# A minibinder along a strand of glutathione synthetase

The target is glutathione synthetase from Alphaproteobacteria, possibly just one domain of the enzyme.

Target sequence: MECLNLHDFDVVWLRQDPPFDMGYITTTHLLDFLVPDTLVVNNPFWVRNFPEKLLMLKFSDLIPPTTIARDLDVLKKFRTANGDVIVKPLYGNGGAGVFRLQPEDQNIASLHELFCNINTEPLIIQKYLADVVKGDKRVILVDGEPIGAINRIPAAGETRSNMHVGGRPEKIALTKRDKEICSIIGPTLRKRGQLFVGIDIIGDYLTEINVTSPTGLQELDRFDGINAAGLIWDAIEKKL

The starting design is a minibinder of 71 residues.

Starting sequence: LPRRNRDPGYRRILILVSNYQVIFVIYRGRITLRVFNSRGRLVQEEEADADYFDFIVRDEDGRELLRLRRR

Predicted starting complex, target first:
């Protein structure tokens, strides 16, 4: 085993798997000591300070109706105003802890209680997008530019469409709207050193910006016959 | 802090994935790969032409952690 001095690296590429917990956050703090002499992918300050579901809030025109709250009364009012809603944890991954609440659901208080027993942070509450039955698109961006997408089709009766909970991946092309969304968010991602990013799009709406360890590269490579990791590598090399 | 001298063709890259350490060194047209598992043991070592390579890194269960290729 070799003891590594991280300052000796030109690049440190952090691909740590979820969860985004204190261990992950601590890693990003330690990596801050390397910046700017070492290129850290993604920039650890911005990964930590504007994680996935919070970053998308900067782009209110791109997202469905969304609020952040822990209060049951806020959840109830949001559902009354928006119909079907999705409730999910701020720091969750892979569809864990995601619930759809329909207007006729009589168990909203019990589901809210259960959610709050599982999670200590506020909830992200969004309008349910019926277009999710046609898929939840994962677009991969490299240095703010889209390189391709995969579609994730939910299992019958399942709200979650990602691959960790049975979502079926399929090949898909980027639409004009997908490219528009990417063009709007791309400058911020580049400025903040978020070189390797995955976003989720349902219909015409951005629903998530993943800056930690986005998945879908293997599927994208298989479907499109590309080397997504190699494209990220090329982008890293250009910044050295 | 260690002083970093750069030969223009020398690069050292660390990828941290699944508690593995994946180290690439590029120098004089060659790329070398060394992979250390979660216990710090060297489990993979390869070398190739820096312009023509196809490295696959797998965990102990055979799951692909990353693939890096050029061509």
């Amino acid at each position: 085993m070799e003891c590594l001095n991280l300052h000796d690296f030109d690049v440190v590429w952090l691909r740590q798997d979820p969860p985004f917990d204190m261990g992950y956050i601590t890693t990003t703090h330690l990596l801050d000591f390397l910046v700017p002499d070492t290129l850290v992918v993604n920039n650890p300050f911005w990964v930590r300070n504007f994680p996935e579901k919070l970053l998308m809030l900067k782009f209110s025109d791109l997202i469905p109706p969304t609020t952040i709250a822990r209060d049951l009364d806020v959840l109830k009012k949001f559902r009354t105003a928006n119909g079907d809603v999705i409730v999910k944890p701020l720091y969750g991954n892979g569809g864990a802890g995601v619930f759809r609440l329909q207007p006729e659901d009589q168990n909203i208080a019990s589901l809210h209680e259960l959610f709050c027993n599982i999670n200590t942070e506020p909830l992200i509450i969004q309008k349910y997008l019926a277009d999710v039955v046609k898929g939840d698109k994962r677009v991969i961006l490299v240095d703010g530019e889209p390189i391709g997408a995969i579609n994730r089709i939910p299992a019958a009766g399942e709200t979650r469409s990602n691959m960790h909970v049975g979502g079926r991946p399929e090949k898909i092309a980027l639409t004009k709207r997908d490219k528009e969304i990417c063009s709007i968010i791309g400058p911020t991602l580049r400025k903040r050193g978020q070189l390797f990013v995955g976003i989720d799009i349902i219909g015409d709406y951005l629903t998530e910006i993943n800056v930690t360890s986005p998945t879908g590269l293997q599927e994208l490579d298989r479907f499109d016959g590309i080397n997504a990791a190699g494209l990220i590598w090329d982008a890293i090399e250009k910044k050295l | 802090l260690p002083r970093r001298n750069r030969d223009p063709g020398y690069r050292r890259i660390l990828i941290l994935v699944s508690n593995y350490q994946v180290i690439f060194v590029i120098y004089r047209g060659r790329i070398t790969l060394r992979v250390f598992n979660s216990r710090g043991r060297l489990v993979q070592e390869e070398e190739a032409d820096a312009d023509y390579f196809d490295f696959i890194v797998r965990d102990e269960d055979g799951r692909e952690l990353l693939r890096l290729r050029r061509r």

All structures and binding changes here come from computer prediction, with nothing measured in the lab.

The binder lays its first strand alongside a target strand, with binder R12, L14 and L16 making backbone hydrogen bonds to the target stretch from D10 to R15. In the loop that follows, binder V17 rests against target R15 and binder S18 hydrogen-bonds to target D17.

Binder I13, F24, I26 and L68 gather around W233, a tryptophan on a target helix. Nearby, binder E64 meets target Q218, while on the binder's sixth strand R69 meets target N227 and R70 forms salt bridges with target D234 and E237.

Each candidate makes one or more swaps in the running best, which is initially the starting design. Swaps always refer to binder residues.

## The sheet and its adjoining loop

Relative to the running best, P2->V + L16->I + F24->H makes the predicted interaction with the target weaker. Binder position 2, in a loop, has no lasting contact either way. On the first strand, I16 keeps leucine's backbone bonds and its contact with target L14, and on the second, H24 still touches target W233. Elsewhere, binder R12 loses a backbone bond to target V11, and binder L68 leaves target A229. The smaller, more polar histidine may suit the tryptophan less well, but no swap can be singled out.

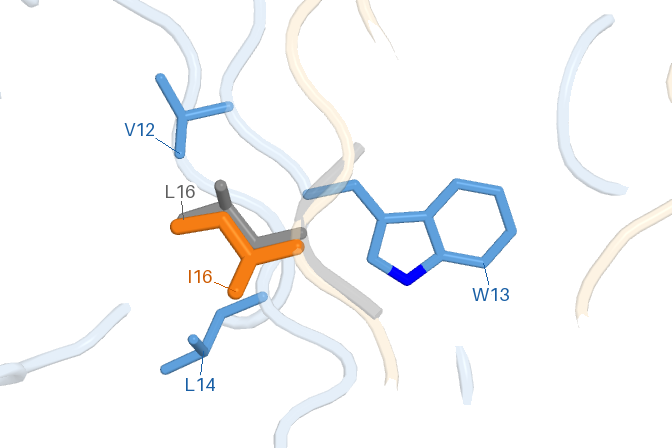
L16->I beside target V12, W13 and L14, with the old side chain gray, the new one orange and target residues blue. Only one of the repeated predictions is pictured each time, with dashes for its possible hydrogen bonds; the text goes by what most predictions agree on, which may be fewer bonds.

V17->Y is predicted to make the design a better binder of the target. Both side chains lie against target R15, but tyrosine offers a broad aromatic face, a common partner for arginine. Binder S18 also gains a bond to the backbone of target D17, and binder L66 reaches target A229, although binder R34 loses its salt bridge with target E2. The ring is a plausible source of the gain, and this candidate becomes the running best.

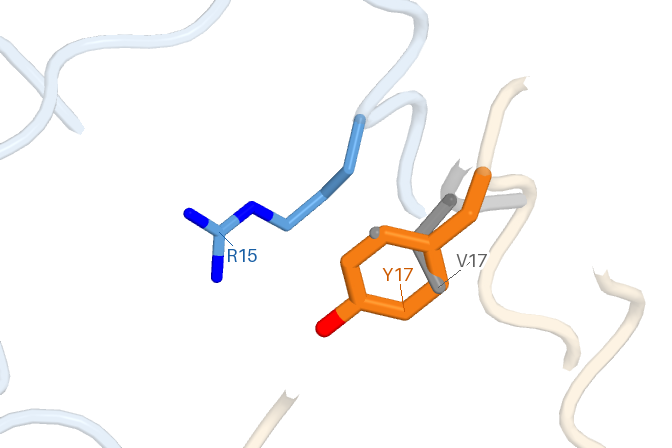
V17->Y next to target R15.

## Around target R15 and Q218

With L66->R installed, the design is expected to prove an inferior binder. On the sixth strand, leucine makes a nonpolar contact with target A229; arginine gives this up and brings a positive charge close to target R15. Binder E64, L68 and R69 also lose contacts with target Q218, W233 and N227, respectively. Repulsion and poorer packing probably outweigh the salt bridges gained elsewhere.

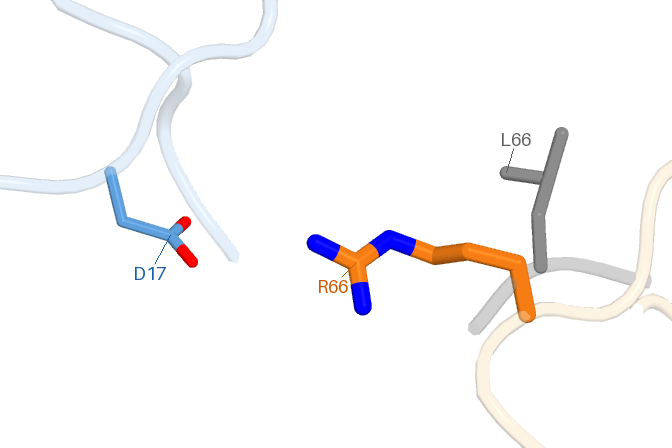
L66->R near target D17, with the old binder superimposed on the new pose.

L1->I + Y17->R + L65->F greatly weakens predicted binding. Binder position 1 stays free of the target, and position 65 only grazes target R15 and Q218 with either residue. The new R17 forms a salt bridge with target D17, but it also lies against the like-charged target R15, and binder L66 loses target A229. Charge repulsion is a reasonable suspect, though the other swaps may contribute.

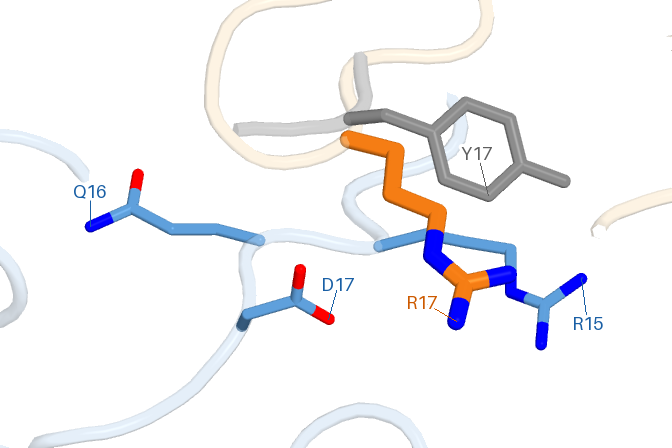
Y17->R among target R15, Q16 and D17.

With L1->V + E64->R + L65->T in place, modelled binding is far weaker than for the running best. Binder E64 sits against target Q218 and hydrogen-bonds to it through the backbone, whereas R64 holds no stable contact. T65 loses leucine's faint touch, and position 1 remains uninvolved. Binder L66, R69 and R70 shed contacts too, suggesting that this whole edge loosens.

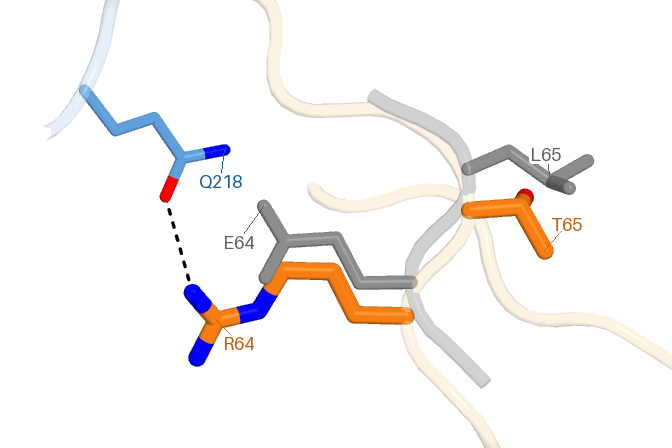
E64->R + L65->T near target Q218, with the old binder superimposed on the new pose.

## The patch around target W233

Basically, F24->L pushes predicted binding downward. Leucine still reaches target W233 and is still hydrophobic, but it lacks phenylalanine's flat ring, which probably fits the tryptophan better. Binder L66 also slips off target A229, and new polar contacts from binder R69 do not appear to compensate.

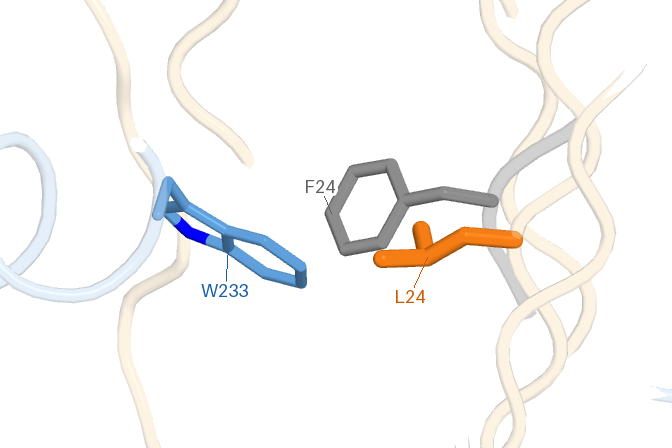
F24->L against target W233.

Relative to the running best, I13->A makes the computed interaction much weaker. Isoleucine, on the first strand, spans target V11 and W233, whereas alanine reaches only W233. Next door, binder R12 loses its backbone bond to target V11. The likely lesson is that a bulky hydrophobic side chain here both fills the space between the target's strand and helix and steadies the strand pairing.

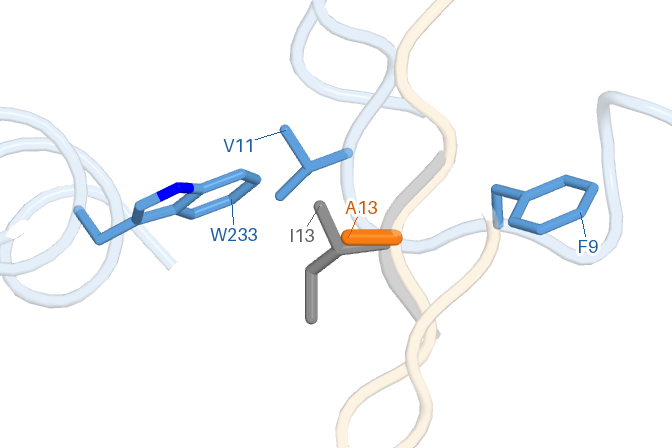
I13->A with target F9, V11 and W233.

F24->I is predicted to make the design a much poorer binder. Contact with target W233 persists, while binder S18 and L66 lose contacts, as they do with leucine at 24. Isoleucine also lacks a ring, and its branch near the backbone may fit awkwardly, but the contacts alone do not explain the larger drop.

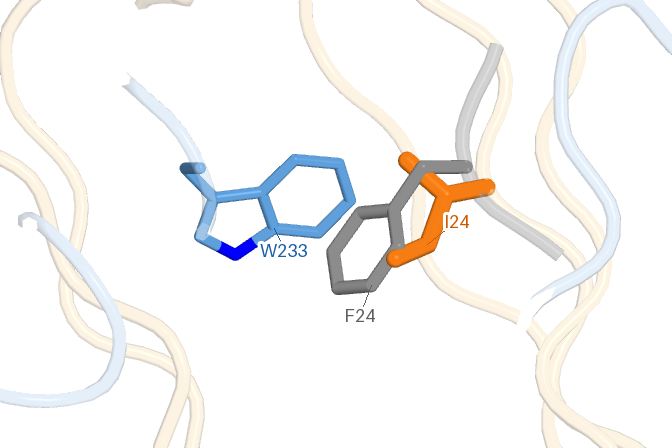
F24->I against target W233.

## The paired strands

With R12->K + Y17->V + D54->E installed, the model expects an equivalent binder, so the running best is unchanged. K12 keeps arginine's backbone bonds to target D10 and V11 and its contact with target F9, as suits a similarly long, positive side chain. V17 still meets target R15, and position 54, on the fifth strand, stays off the interface. Since valine returns without an evident penalty, either tyrosine's advantage is modest or the other swaps offset its loss.

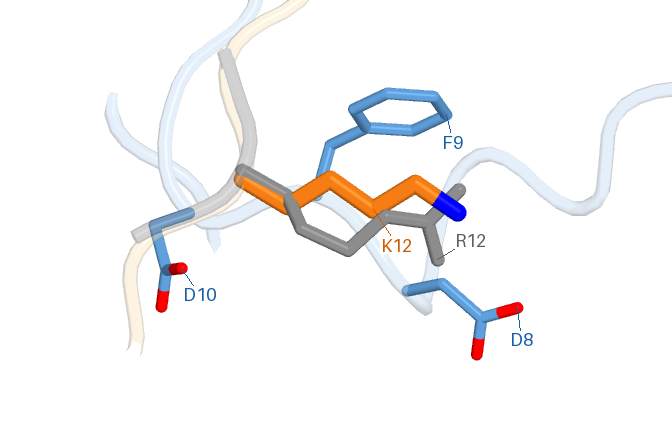
R12->K beside target D8, F9 and D10.

L16->F weakens binding in the prediction. Phenylalanine retains leucine's contacts with target V12 and L14 and adds target L6. However, the backbone bond to target Q16 disappears, as does the bond from binder S18 to the backbone of target D17. The larger ring may gain its reach by disturbing the end of the strand pairing.

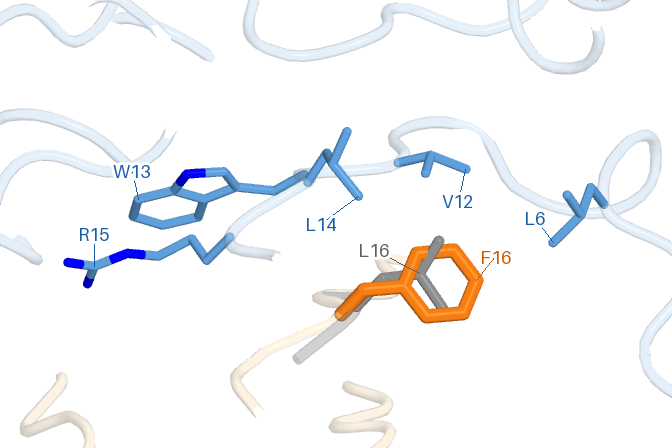
L16->F among target L6, V12, W13, L14 and R15.

## The sixth strand and its neighbors

With F24->I + I31->L + R67->L in place, predicted binding is far weaker than for the running best. I24 still touches target W233, but on the third strand L31 loses isoleucine's glancing contact with it. L67 trades a backbone bond to target N227 for contact with target Q218. Since F24->I alone gives a large drop, this result says little about the other swaps.

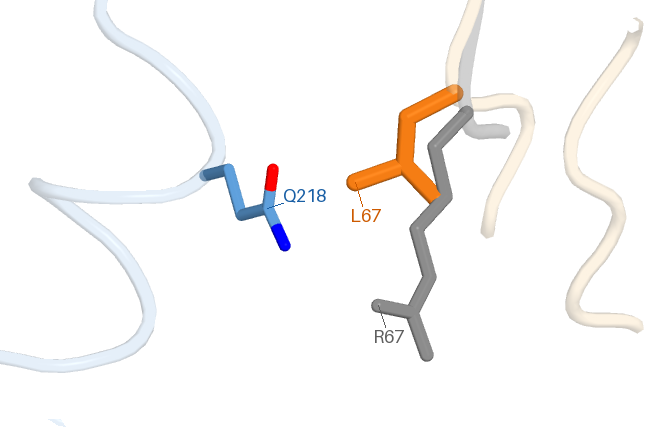
R67->L near target Q218, with the old binder superimposed on the new pose.

Y17->V + I56->V + R67->V leaves computed binding basically where it is, and none of these swaps is kept. V17 again lies against target R15, and position 56, on the fifth strand, makes no steady contact either way. V67 preserves the bond to target N227. That bond uses the binder's backbone, which may be why arginine can be replaced here.

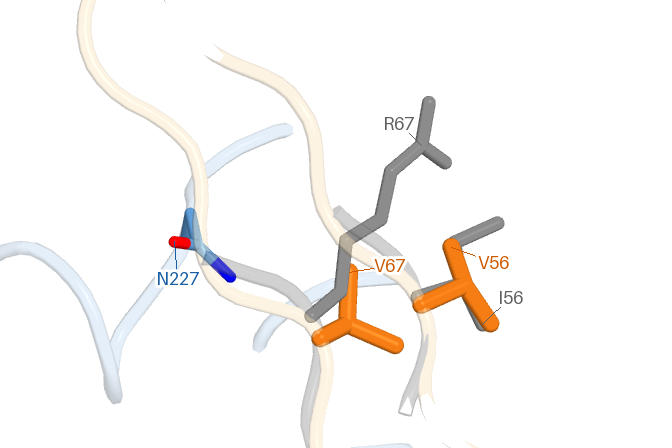
R67->V + I56->V, shown with target N227.

Relative to the running best, I31->Y makes the predicted interaction much weaker. Isoleucine only brushes target W233, and tyrosine makes no lasting target contact. Meanwhile, binder L68 loses W233 and binder L66 loses target A229. The bulky ring may disrupt the binder's own packing, showing how a residue at the margin could matter by positioning others.

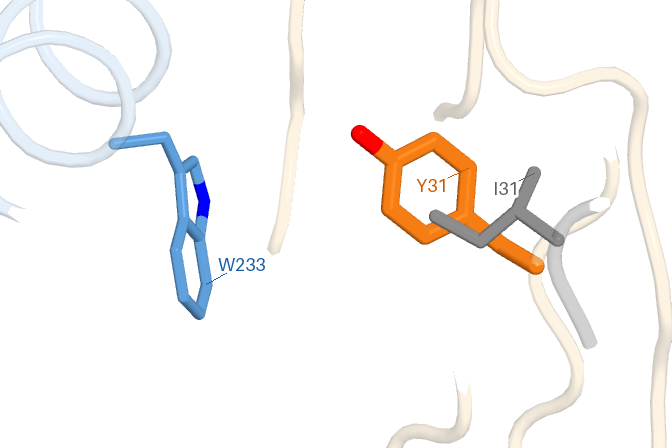
I31->Y near target W233.

L66->A is expected to make the design a poorer binder. Alanine no longer reaches target A229, and a new bond from binder R69 to the backbone of target I226 does not recover the loss. Arginine and alanine both give up the A229 contact, which suggests that this site prefers a nonpolar side chain of some length.

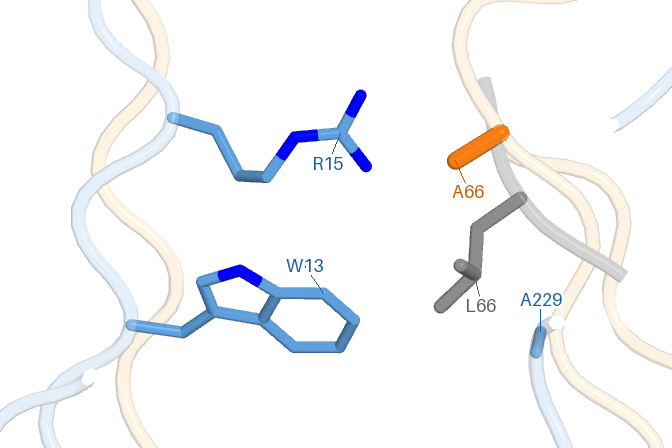
L66->A with target W13, R15 and A229.

## The first strand and the surrounding loops

With S18->G installed, the design is predicted to be an equivalent binder, and serine stays. Serine's hydrogen bond to the backbone of target D17 gives way to a bond between glycine's backbone and target R15's. The flexible loop residue seems to trade one polar contact for another of similar value.

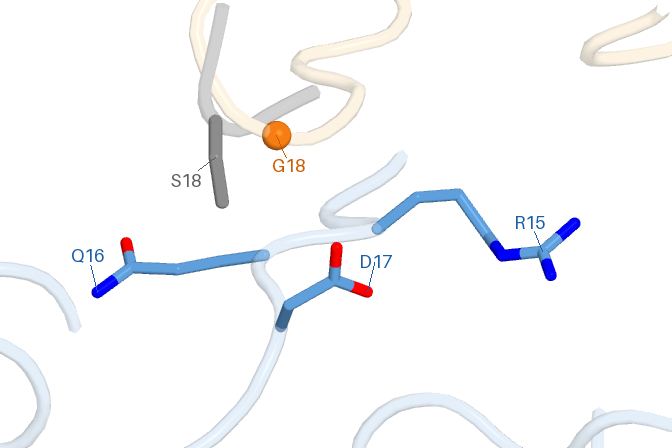
S18->G beside target R15, Q16 and D17.

L16->W + Y17->D + L68->S sharply weakens modelled binding. W16 keeps the backbone pairing but leaves target V12 and L14 for target L6. D17 on the binder forms a salt bridge with target R15, and S68, on the sixth strand, still touches target W233 and adds a hydrogen bond to it. Binder E64 and L66 lose contacts with target Q218 and A229. The new polar bonds apparently cannot repay the lost packing, though the cost cannot be assigned to one swap.

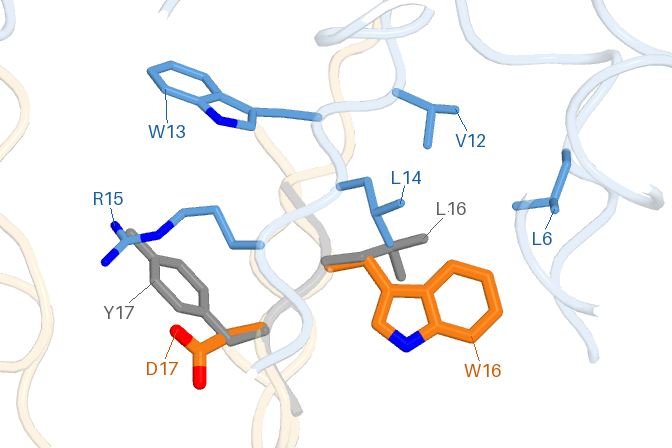
L16->W + Y17->D with target L6, V12, W13, L14 and R15.

With R4->Q + L14->M + G40->K in place, predicted binding is stronger than for the running best, and all three swaps are kept. Q4 gives up arginine's faint loop contacts with target H7 and D8. Flexible M14 preserves the backbone pairing and the contacts with target F9 and V12, while reaching target L6 instead of L4. In another loop, glycine hardly meets target M1 and E2, whereas K40 forms a salt bridge with E2. Binder L66 also gains target W13. Better packing and charge pairing could both help, but neither is tested alone.

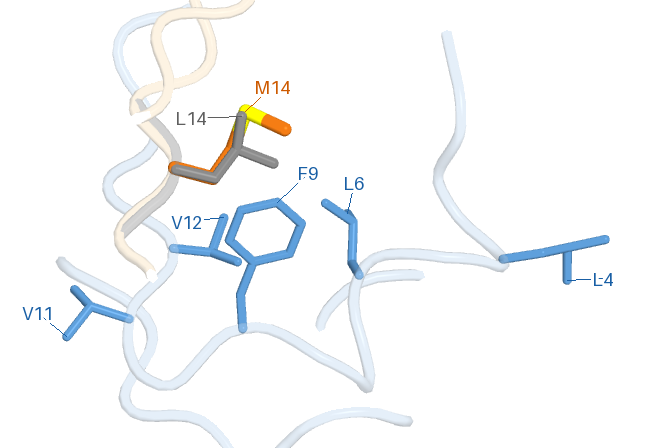
L14->M among target L4, L6, F9, V11 and V12.

## What the target wants

The best design overall carries R4->Q + L14->M + V17->Y + G40->K. It is predicted to bind better than the start, with a confidently modelled interface.

Final sequence: LPRQNRDPGYRRIMILYSNYQVIFVIYRGRITLRVFNSRKRLVQEEEADADYFDFIVRDEDGRELLRLRRR

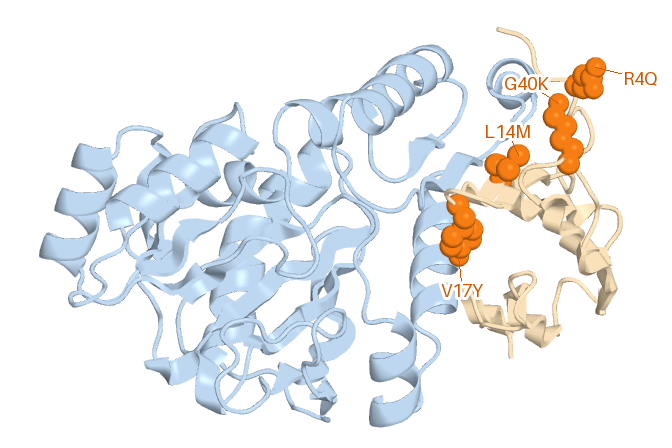
The final complex, with the target pale blue, the binder pale orange and side chains that differ from the start as orange spheres.

The predictions favor a binder strand paired with the target from D10 to Q16 and flanked by hydrophobic side chains. Binder I13 spans target V11 and W233, methionine or leucine at 14 covers target F9 and V12, and leucine at 16 meets target V12 and L14. Target W233 appears to prefer phenylalanine at binder 24, supported by binder I31 and L68, while binder L66 covers target W13 and A229.

At the rim, the predictions favor an uncharged residue at binder 17 against target R15, with tyrosine perhaps ahead of valine. The best design also pairs binder K40 with target E2, binder E64 with target Q218, and binder R70 with target D234 and E237, though none of these is tested in isolation. Binder positions 12, 18 and 67, which bond largely or potentially through the backbone, seem more tolerant.

The predictions argue against shrinking binder 13 or 66, replacing phenylalanine at 24, putting bulky rings at 16 or 31, and placing positive charge beside target R15. Across these candidates, an added polar bond seldom seems to make up for lost hydrophobic fit.